Editing a minibinder against a Halanaerobium acetyltransferase

The target is an acetyltransferase (GNAT) domain-containing protein from Halanaerobium.

Target sequence: MKYQGKGLATEAVTAVLNYLFFDLNKHRVTASVDPDNLKSINLLERLGMRKEAHFKKSVFINGKWKDDIIYAVLKEEWI

Starting minibinder: MKIFFIILARLNPETDEASIDVSELDQDDDVTSEDLAQIAKDDMDFHVRVKGEKNIELLLTDVKGEILVHLKNN

Computed backbone of the complex, before any changes:
């Protein structure tokens, strides 16, 4: 079953970005994602967001240090 | 049972930046208005609620839990 590529999550994130960029006039949106979350990583890349950083063990969650990957997109890139 | 995407959005009041944190399908079973109000008390967030594969409702709220965007698929 191949519903990950069907666009449900893509539609949701697209709507959020449209709202942030055009209704709230943000110039830049970032997304923080866990390296193990391959579904979200693939979605962000499919939307055209750039990986800008991979912070090693920068987040302390549940007693462990975890990595954090930052994606970003500019309003001028979203148009 | 409902399937939800939860997209938390944080607005930076000092800049024109925002950040999002995308949660996949099996993060929550349901999100109530009380859940949204609790998140709004803790910080400024937006939430996206997606219901099922055929009925997609996109629900964004502000920190008070007010609905900002309600989009339907098809």
């Amino acid at each position: 079953m191949k519903y990950q590529g069907k666009g449900l999550a893509t539609e949701a994130v697209t709507a959020v970005l449209n709202y942030l960029f055009f209704d709230l006039n943000k110039h830049r949106v970032t997304a923080s994602v866990d390296p193990d979350n391959l579904k979200s990583i693939n979605l962000l890349e499919r939307l055209g967001m750039r990986k800008e950083a991979h912070f090693k063990k920068s987040v302390f969650i549940n007693g462990k240090w975890k990595d954090d990957i930052i994606y970003a997109v500019l309003k001028e890139e979203w148009i | 049972m409902k399937i939800f995407f939860i997209i938390l959005a944080r607005l930076n009041p000092e800049t024109d930046e925002a950040s999002i944190d995308v949660s996949e399908l099996d993060q929550d079973d349901d999100v109530t208005s009380e859940d949204l109000a609790q998140i709004a008390k803790d910080d400024m967030d937006f939430h996206v609620r997606v219901k099922g594969e055929k009925n997609i409702e996109l629900l964004l709220t502000d920190v008070k839990g007010e609905i900002l965007v309600h989009l339907k698929n098809n």

All structures and binding effects here are computed, not measured, and may be mistaken.

Q: The starting design, our first incumbent, has no reliable docked position, so its contacts are unknown. Do A18W and L68N, in its second and fourth strands, make it stickier in the model?

A: No, it is predicted to be less sticky. The variant also lacks a reliable position, so contacts cannot tell us why.

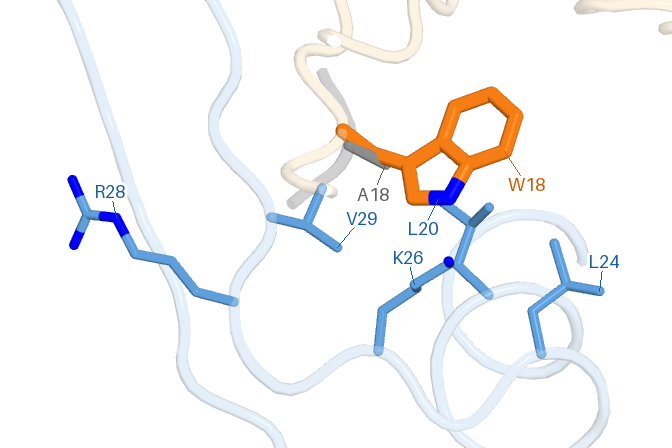
Binder edit A18W with target L20, R28 and V29, showing the old side chain in gray, the new one in orange and target residues in blue. Here and below, any dashes link polar atoms that lie close in one sampled model; some don't hold up in repeat predictions, and the text doesn't count them.

Q: Binder D16 sits in a loop, with no known partner. Which direction does predicted binding move when D16G accompanies L68N?

A: Nowhere; it stays about flat, and the docking remains uncertain. This hints that the bulky tryptophan was the earlier problem, though neither pair isolates an edit.

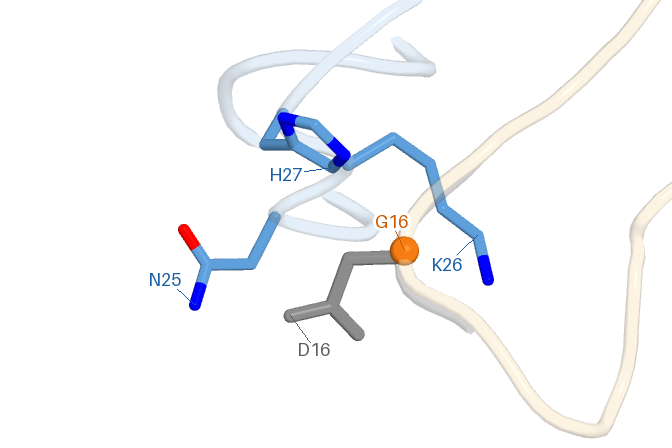
Binder edit D16G with target N25, K26 and H27.

Q: True or false: D16T, alone in that same loop, changes predicted binding very little.

A: True. Binder T16 does touch target H27 and hydrogen-bond to it, including backbone to backbone, but these contacts bring no clear gain.

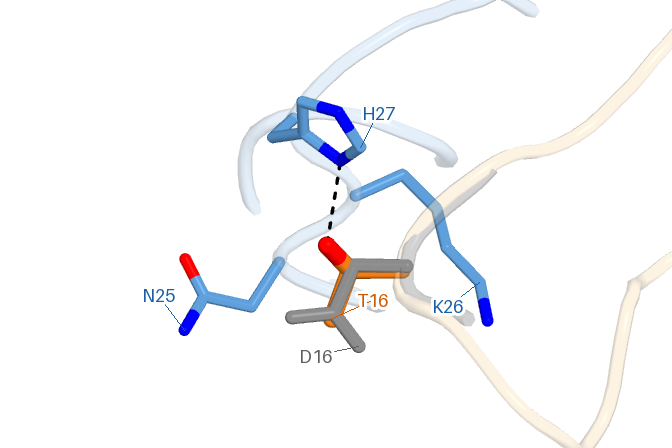
Binder edit D16T with target N25, K26 and H27.

Q: Binder I20 lies in the second strand, its partners still unknown. What consequence does I20R have for modelled binding?

A: Predicted binding becomes weaker, with no trustworthy placement. A long, charged arginine may be a poor substitute where the strand needs a hydrophobic side chain.

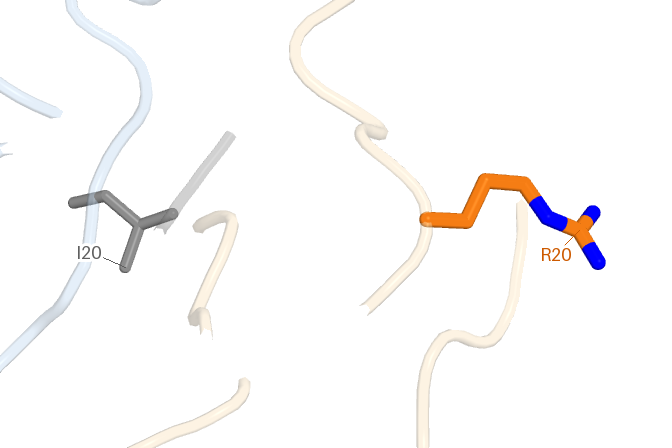
Binder edit I20R, with the old binder overlaid on the new pose and no target residue near enough to draw.

Q: Neighboring binder S19 has no established contact either. Could S19D cost the binder some of its modelled grip?

A: No, the predicted grip stays about as before. The complex remains too uncertain to say what the added negative charge meets.

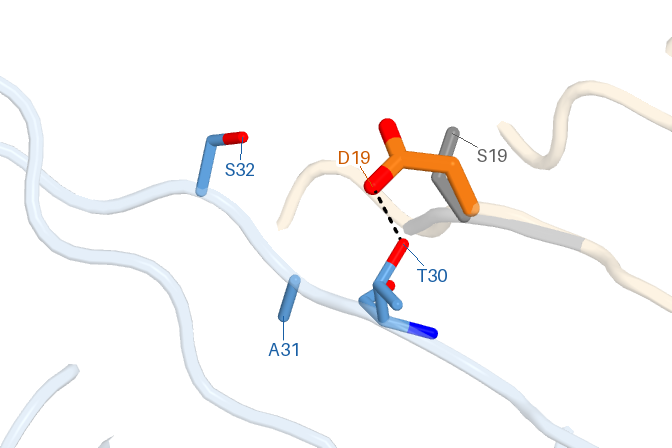
Binder edit S19D with target T30, A31 and S32.

Q: Do A18S in the second strand and N73M in the fourth, both at sites without known partners, make the binder stickier in the model?

A: No, it is expected to be less sticky. No convincing interface appears, and the effects of the two edits cannot be separated.

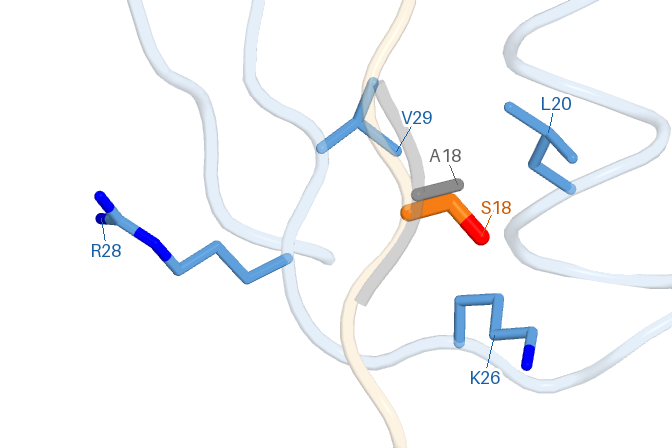
Binder edit A18S with target L20, R28 and V29.

Q: Which direction does predicted binding move with S19T in the second strand and Q38R in the binder's helix, neither site having a known contact?

A: Upward, and this variant becomes the incumbent. It docks with its second strand paired to the target strand running from R28 to S32. Binder T19 hydrogen-bonds to target T30, while binder R38 finds no lasting partner. Threonine's preference for strands may help, but either edit could be responsible.

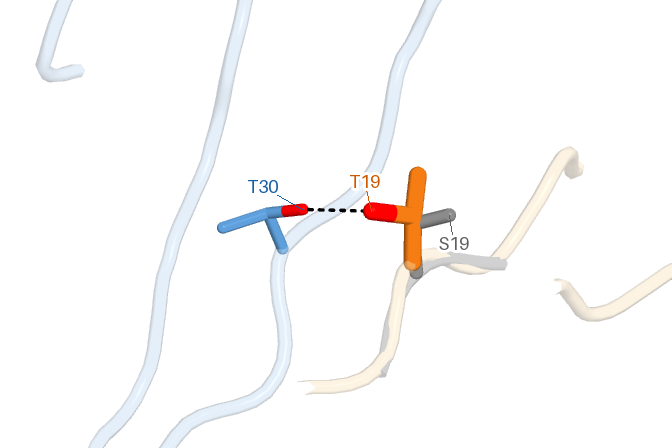
Binder edit S19T with target T30.

Q: Binder A18 now rests on target L20, and binder I20 on target V29 and A31. Their backbones hydrogen-bond to target R28, T30 and S32. True or false: A18S with I20S changes predicted binding very little.

A: False; predicted binding deteriorates sharply, and the docking becomes unreliable. Serine can still make backbone bonds, so the likely trouble is placing two polar side chains against a hydrophobic surface.

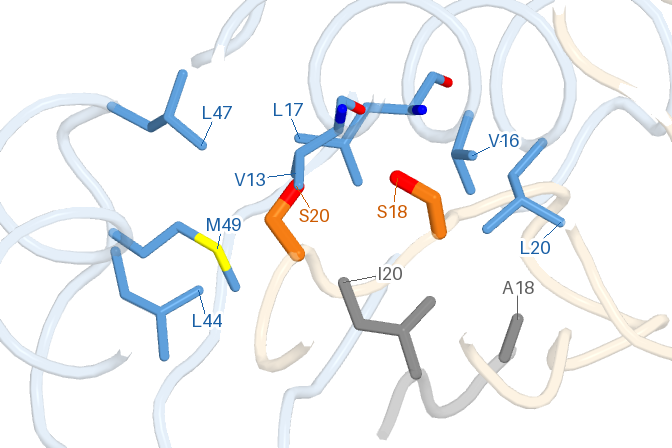
Binder edits I20S and A18S, overlaid on the earlier design's pose, with target V13, V16, L17, L20 and L44.

Q: Binder G52, in a loop, only grazes target L8. What consequence does G52A have for modelled binding?

A: Essentially none is predicted. Binder A52 makes no persistent contact, and binder L58 loses touch with target A15. Neither original contact seems to contribute much.

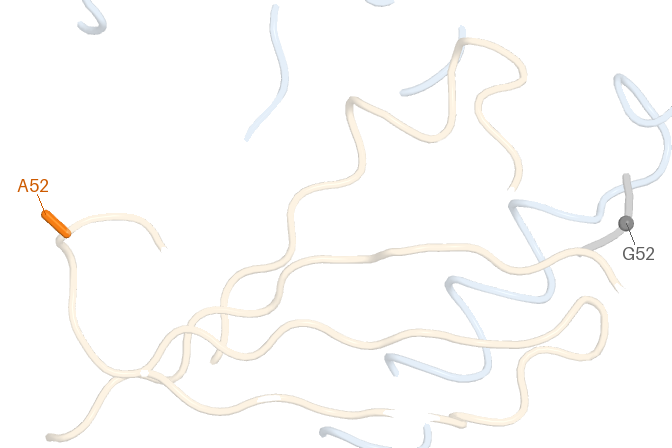
Binder edit G52A, with the old binder overlaid on the new pose and no target residue near enough to draw.

Q: In the second strand, binder E17 lies against target R28 and forms a salt bridge with it. Binder V22 contacts target V33 and L44, with a backbone hydrogen bond to target S40. Could E17R and V22T cost some modelled grip?

A: Yes, the predicted grip loosens greatly, and no dependable placement remains. Arginine probably repels target R28, while threonine brings a hydroxyl into a greasy contact. Their separate shares are unknown.

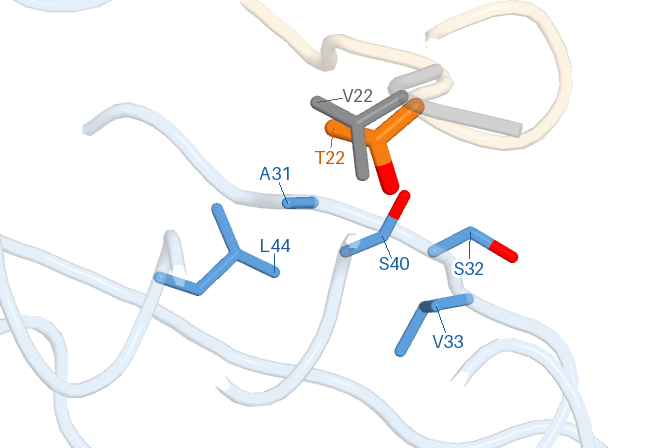
Binder edit V22T with target V33, S40 and L44.

Q: Binder D16 touches target K26 and H27, bonding backbone to backbone with the latter. Binder L58, in the third strand, touches target A15. Do D16Q and L58V make the binder stickier in the model?

A: No, it is predicted to be about equally sticky. Binder Q16 keeps the backbone bond, which may matter more than the side chain. Binder V58 meets target A12, while binder L71 picks up target A15.

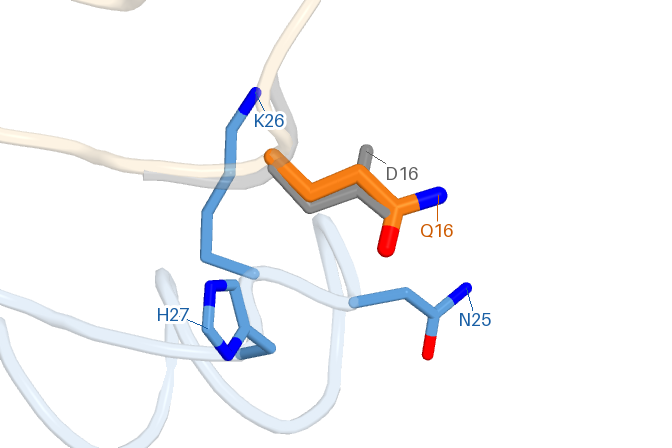
Binder edit D16Q with target N25, K26 and H27.

Q: Binder T19 hydrogen-bonds to target T30, and binder V22 sits against target V33 and L44. Which direction does predicted binding move with T19E and V22S?

A: Downward, and the docking turns uncertain. Both edits remove a branched, strand-favoring side chain, so either could be the cause.

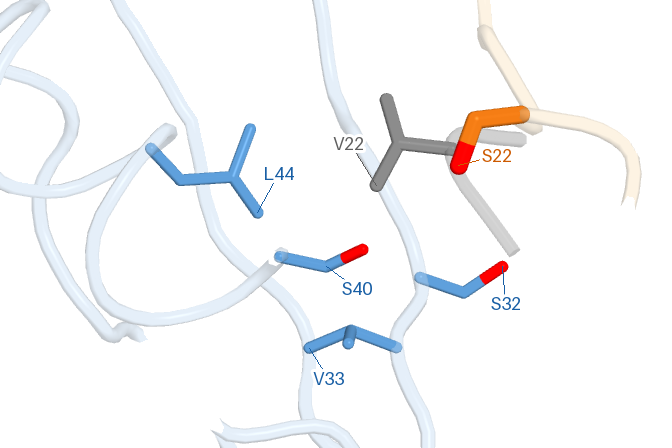
Binder edit V22S with target S32, V33, S40 and L44.

Q: True or false: V22S alone, at that same contact with target V33 and L44, changes predicted binding very little.

A: False; predicted binding deteriorates, again without a settled position. This edit suffices for a loss without T19E, probably because small, polar serine cannot replace valine's hydrophobic packing.

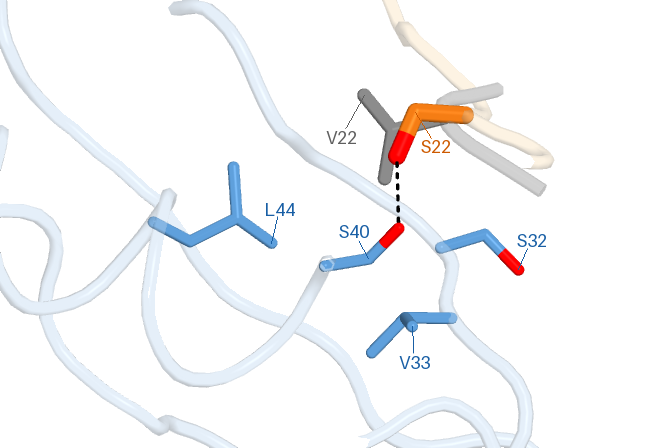
Binder edit V22S on its own, with target S32, V33, S40 and L44.

Q: Binder E17 supplies the salt bridge to target R28. What consequence does E17N have for modelled binding?

A: Predicted binding becomes weaker, and the binder's placement is no longer clear. Asparagine is shorter and neutral, so the result suggests that glutamate's charge and reach help hold the strand in place.

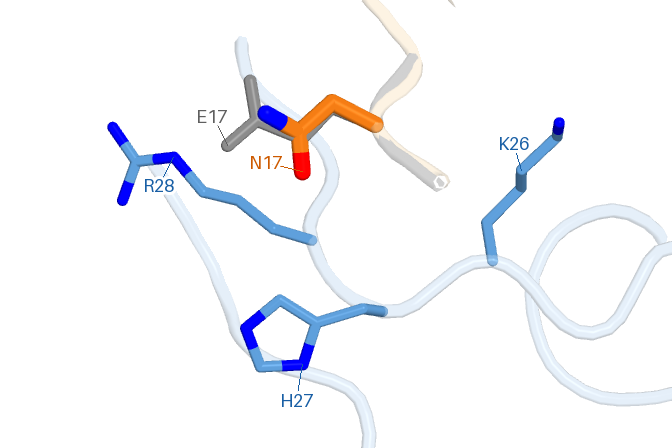
Binder edit E17N with target K26, H27 and R28.

Q: Binder D16 lies against target K26 and H27, and binder V22 against target V33 and L44. Could D16E with V22T cost some modelled grip?

A: Yes, the predicted grip loosens and the docking is unreliable. Position 16 has tolerated other replacements, so suspicion falls on the polar threonine, although V22T is not isolated here.

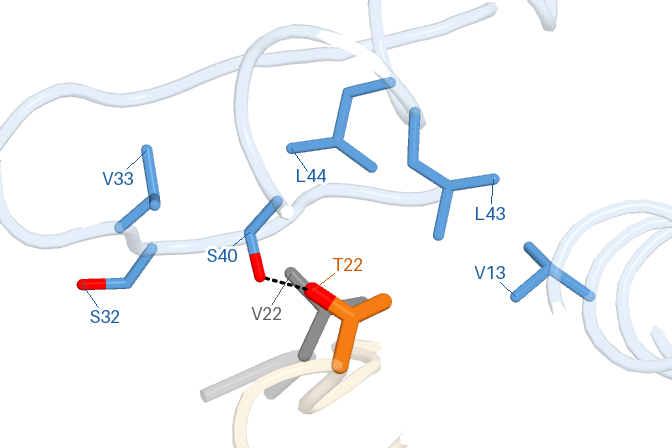
Binder edit V22T with target V13, V33, S40 and L44.

Q: Binder E53, in a loop, just brushes target L8. Does E53Y make the binder stickier in the model?

A: Yes, it is predicted to be much stickier, and becomes the incumbent. The tyrosine has no stable target contact, but the whole binder shifts. Binder A9 now meets target L20, binder V22 gains target V13 and loses target L44, and binder E57 hydrogen-bonds to target Y19. Binder V48 and V50 leave target V16 and A12, respectively. The benefit appears indirect, and the contacts do not explain how tyrosine causes the shift.

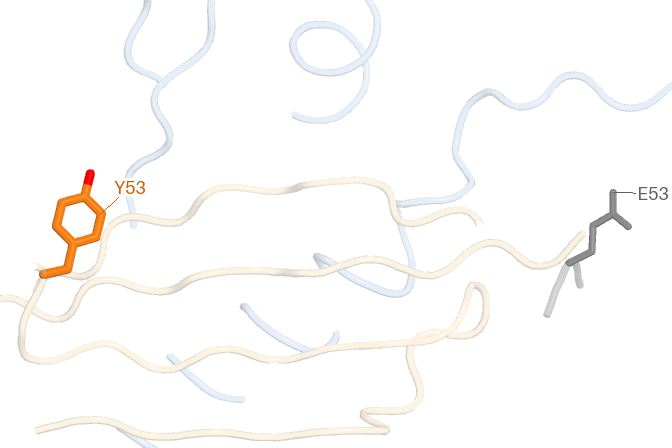
Binder edit E53Y, with the old binder overlaid on the new pose and no target residue near enough to draw.

Q: Binder T19 hydrogen-bonds to target T30, and binder L59, in the third strand, rests on target V16. Which direction does predicted binding move with T19S and L59F?

A: Upward, making this the incumbent. Binder S19 only skims target T30, so the threonine's hydrogen bond seems dispensable here. Binder F59 covers both target V16 and Y19. Its broader aromatic surface plausibly helps, though the two edits are not tested apart.

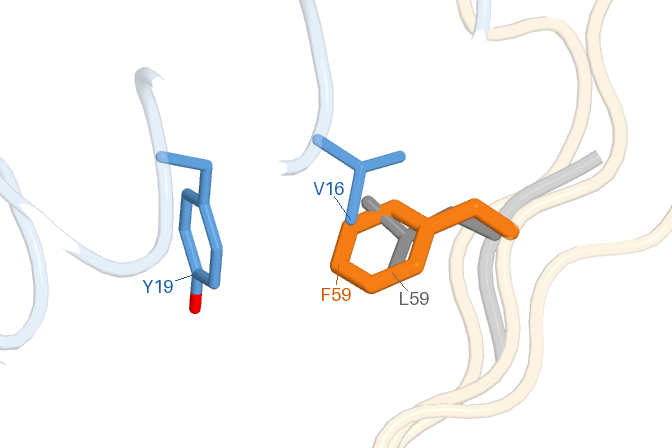
Binder edit L59F with target V16 and Y19.

That variant is the best overall, with a confidently modelled interface and far better predicted binding than the start. It carries Q38R, E53Y and L59F, while position 19 is back to serine.

Final minibinder: MKIFFIILARLNPETDEASIDVSELDQDDDVTSEDLARIAKDDMDFHVRVKGYKNIELFLTDVKGEILVHLKNN

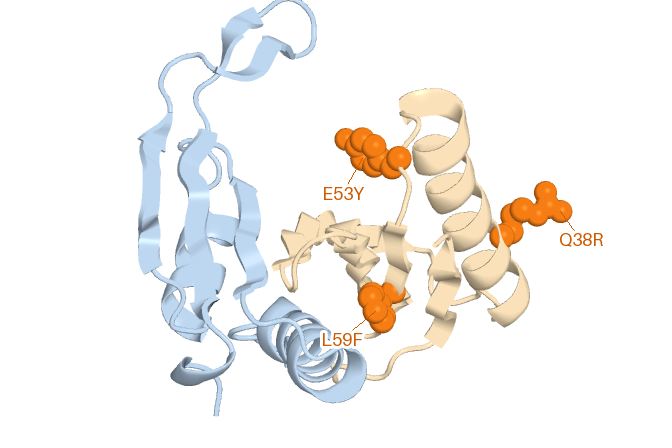
The final complex, with the target in pale blue, the binder in pale orange and side chains that differ from the start as orange spheres.

The predictions favor a binder that pairs with the target's strand and covers the neighboring helical surface. The backbones of binder D16, A18 and I20 hydrogen-bond to target H27, R28 and T30. Acidic side chains suit the nearby positive charges, with binder E17 bridging to target R28 and, in a contact never tested by an edit, binder E24 to target K39.

The strand's packing positions favor nonpolar side chains: small binder A18 against target L20, binder I20 against target V29, and binder V22 against target V13. Binder F5, I7, A9 and L11, also untested, extend that cover along the target from L8 to L24. Aromatic binder F59 lies on target V16 and Y19, with binder E57 and H70 also meeting that tyrosine. Tyrosine is favored at binder position 53, apparently indirectly.

Binder positions 16 and 19 allow some variety. The predictions argue against removing or reversing the charge at binder position 17, putting polar or charged side chains at 20 or 22, and, less certainly, replacing the alanine at 18 with something bulky or polar.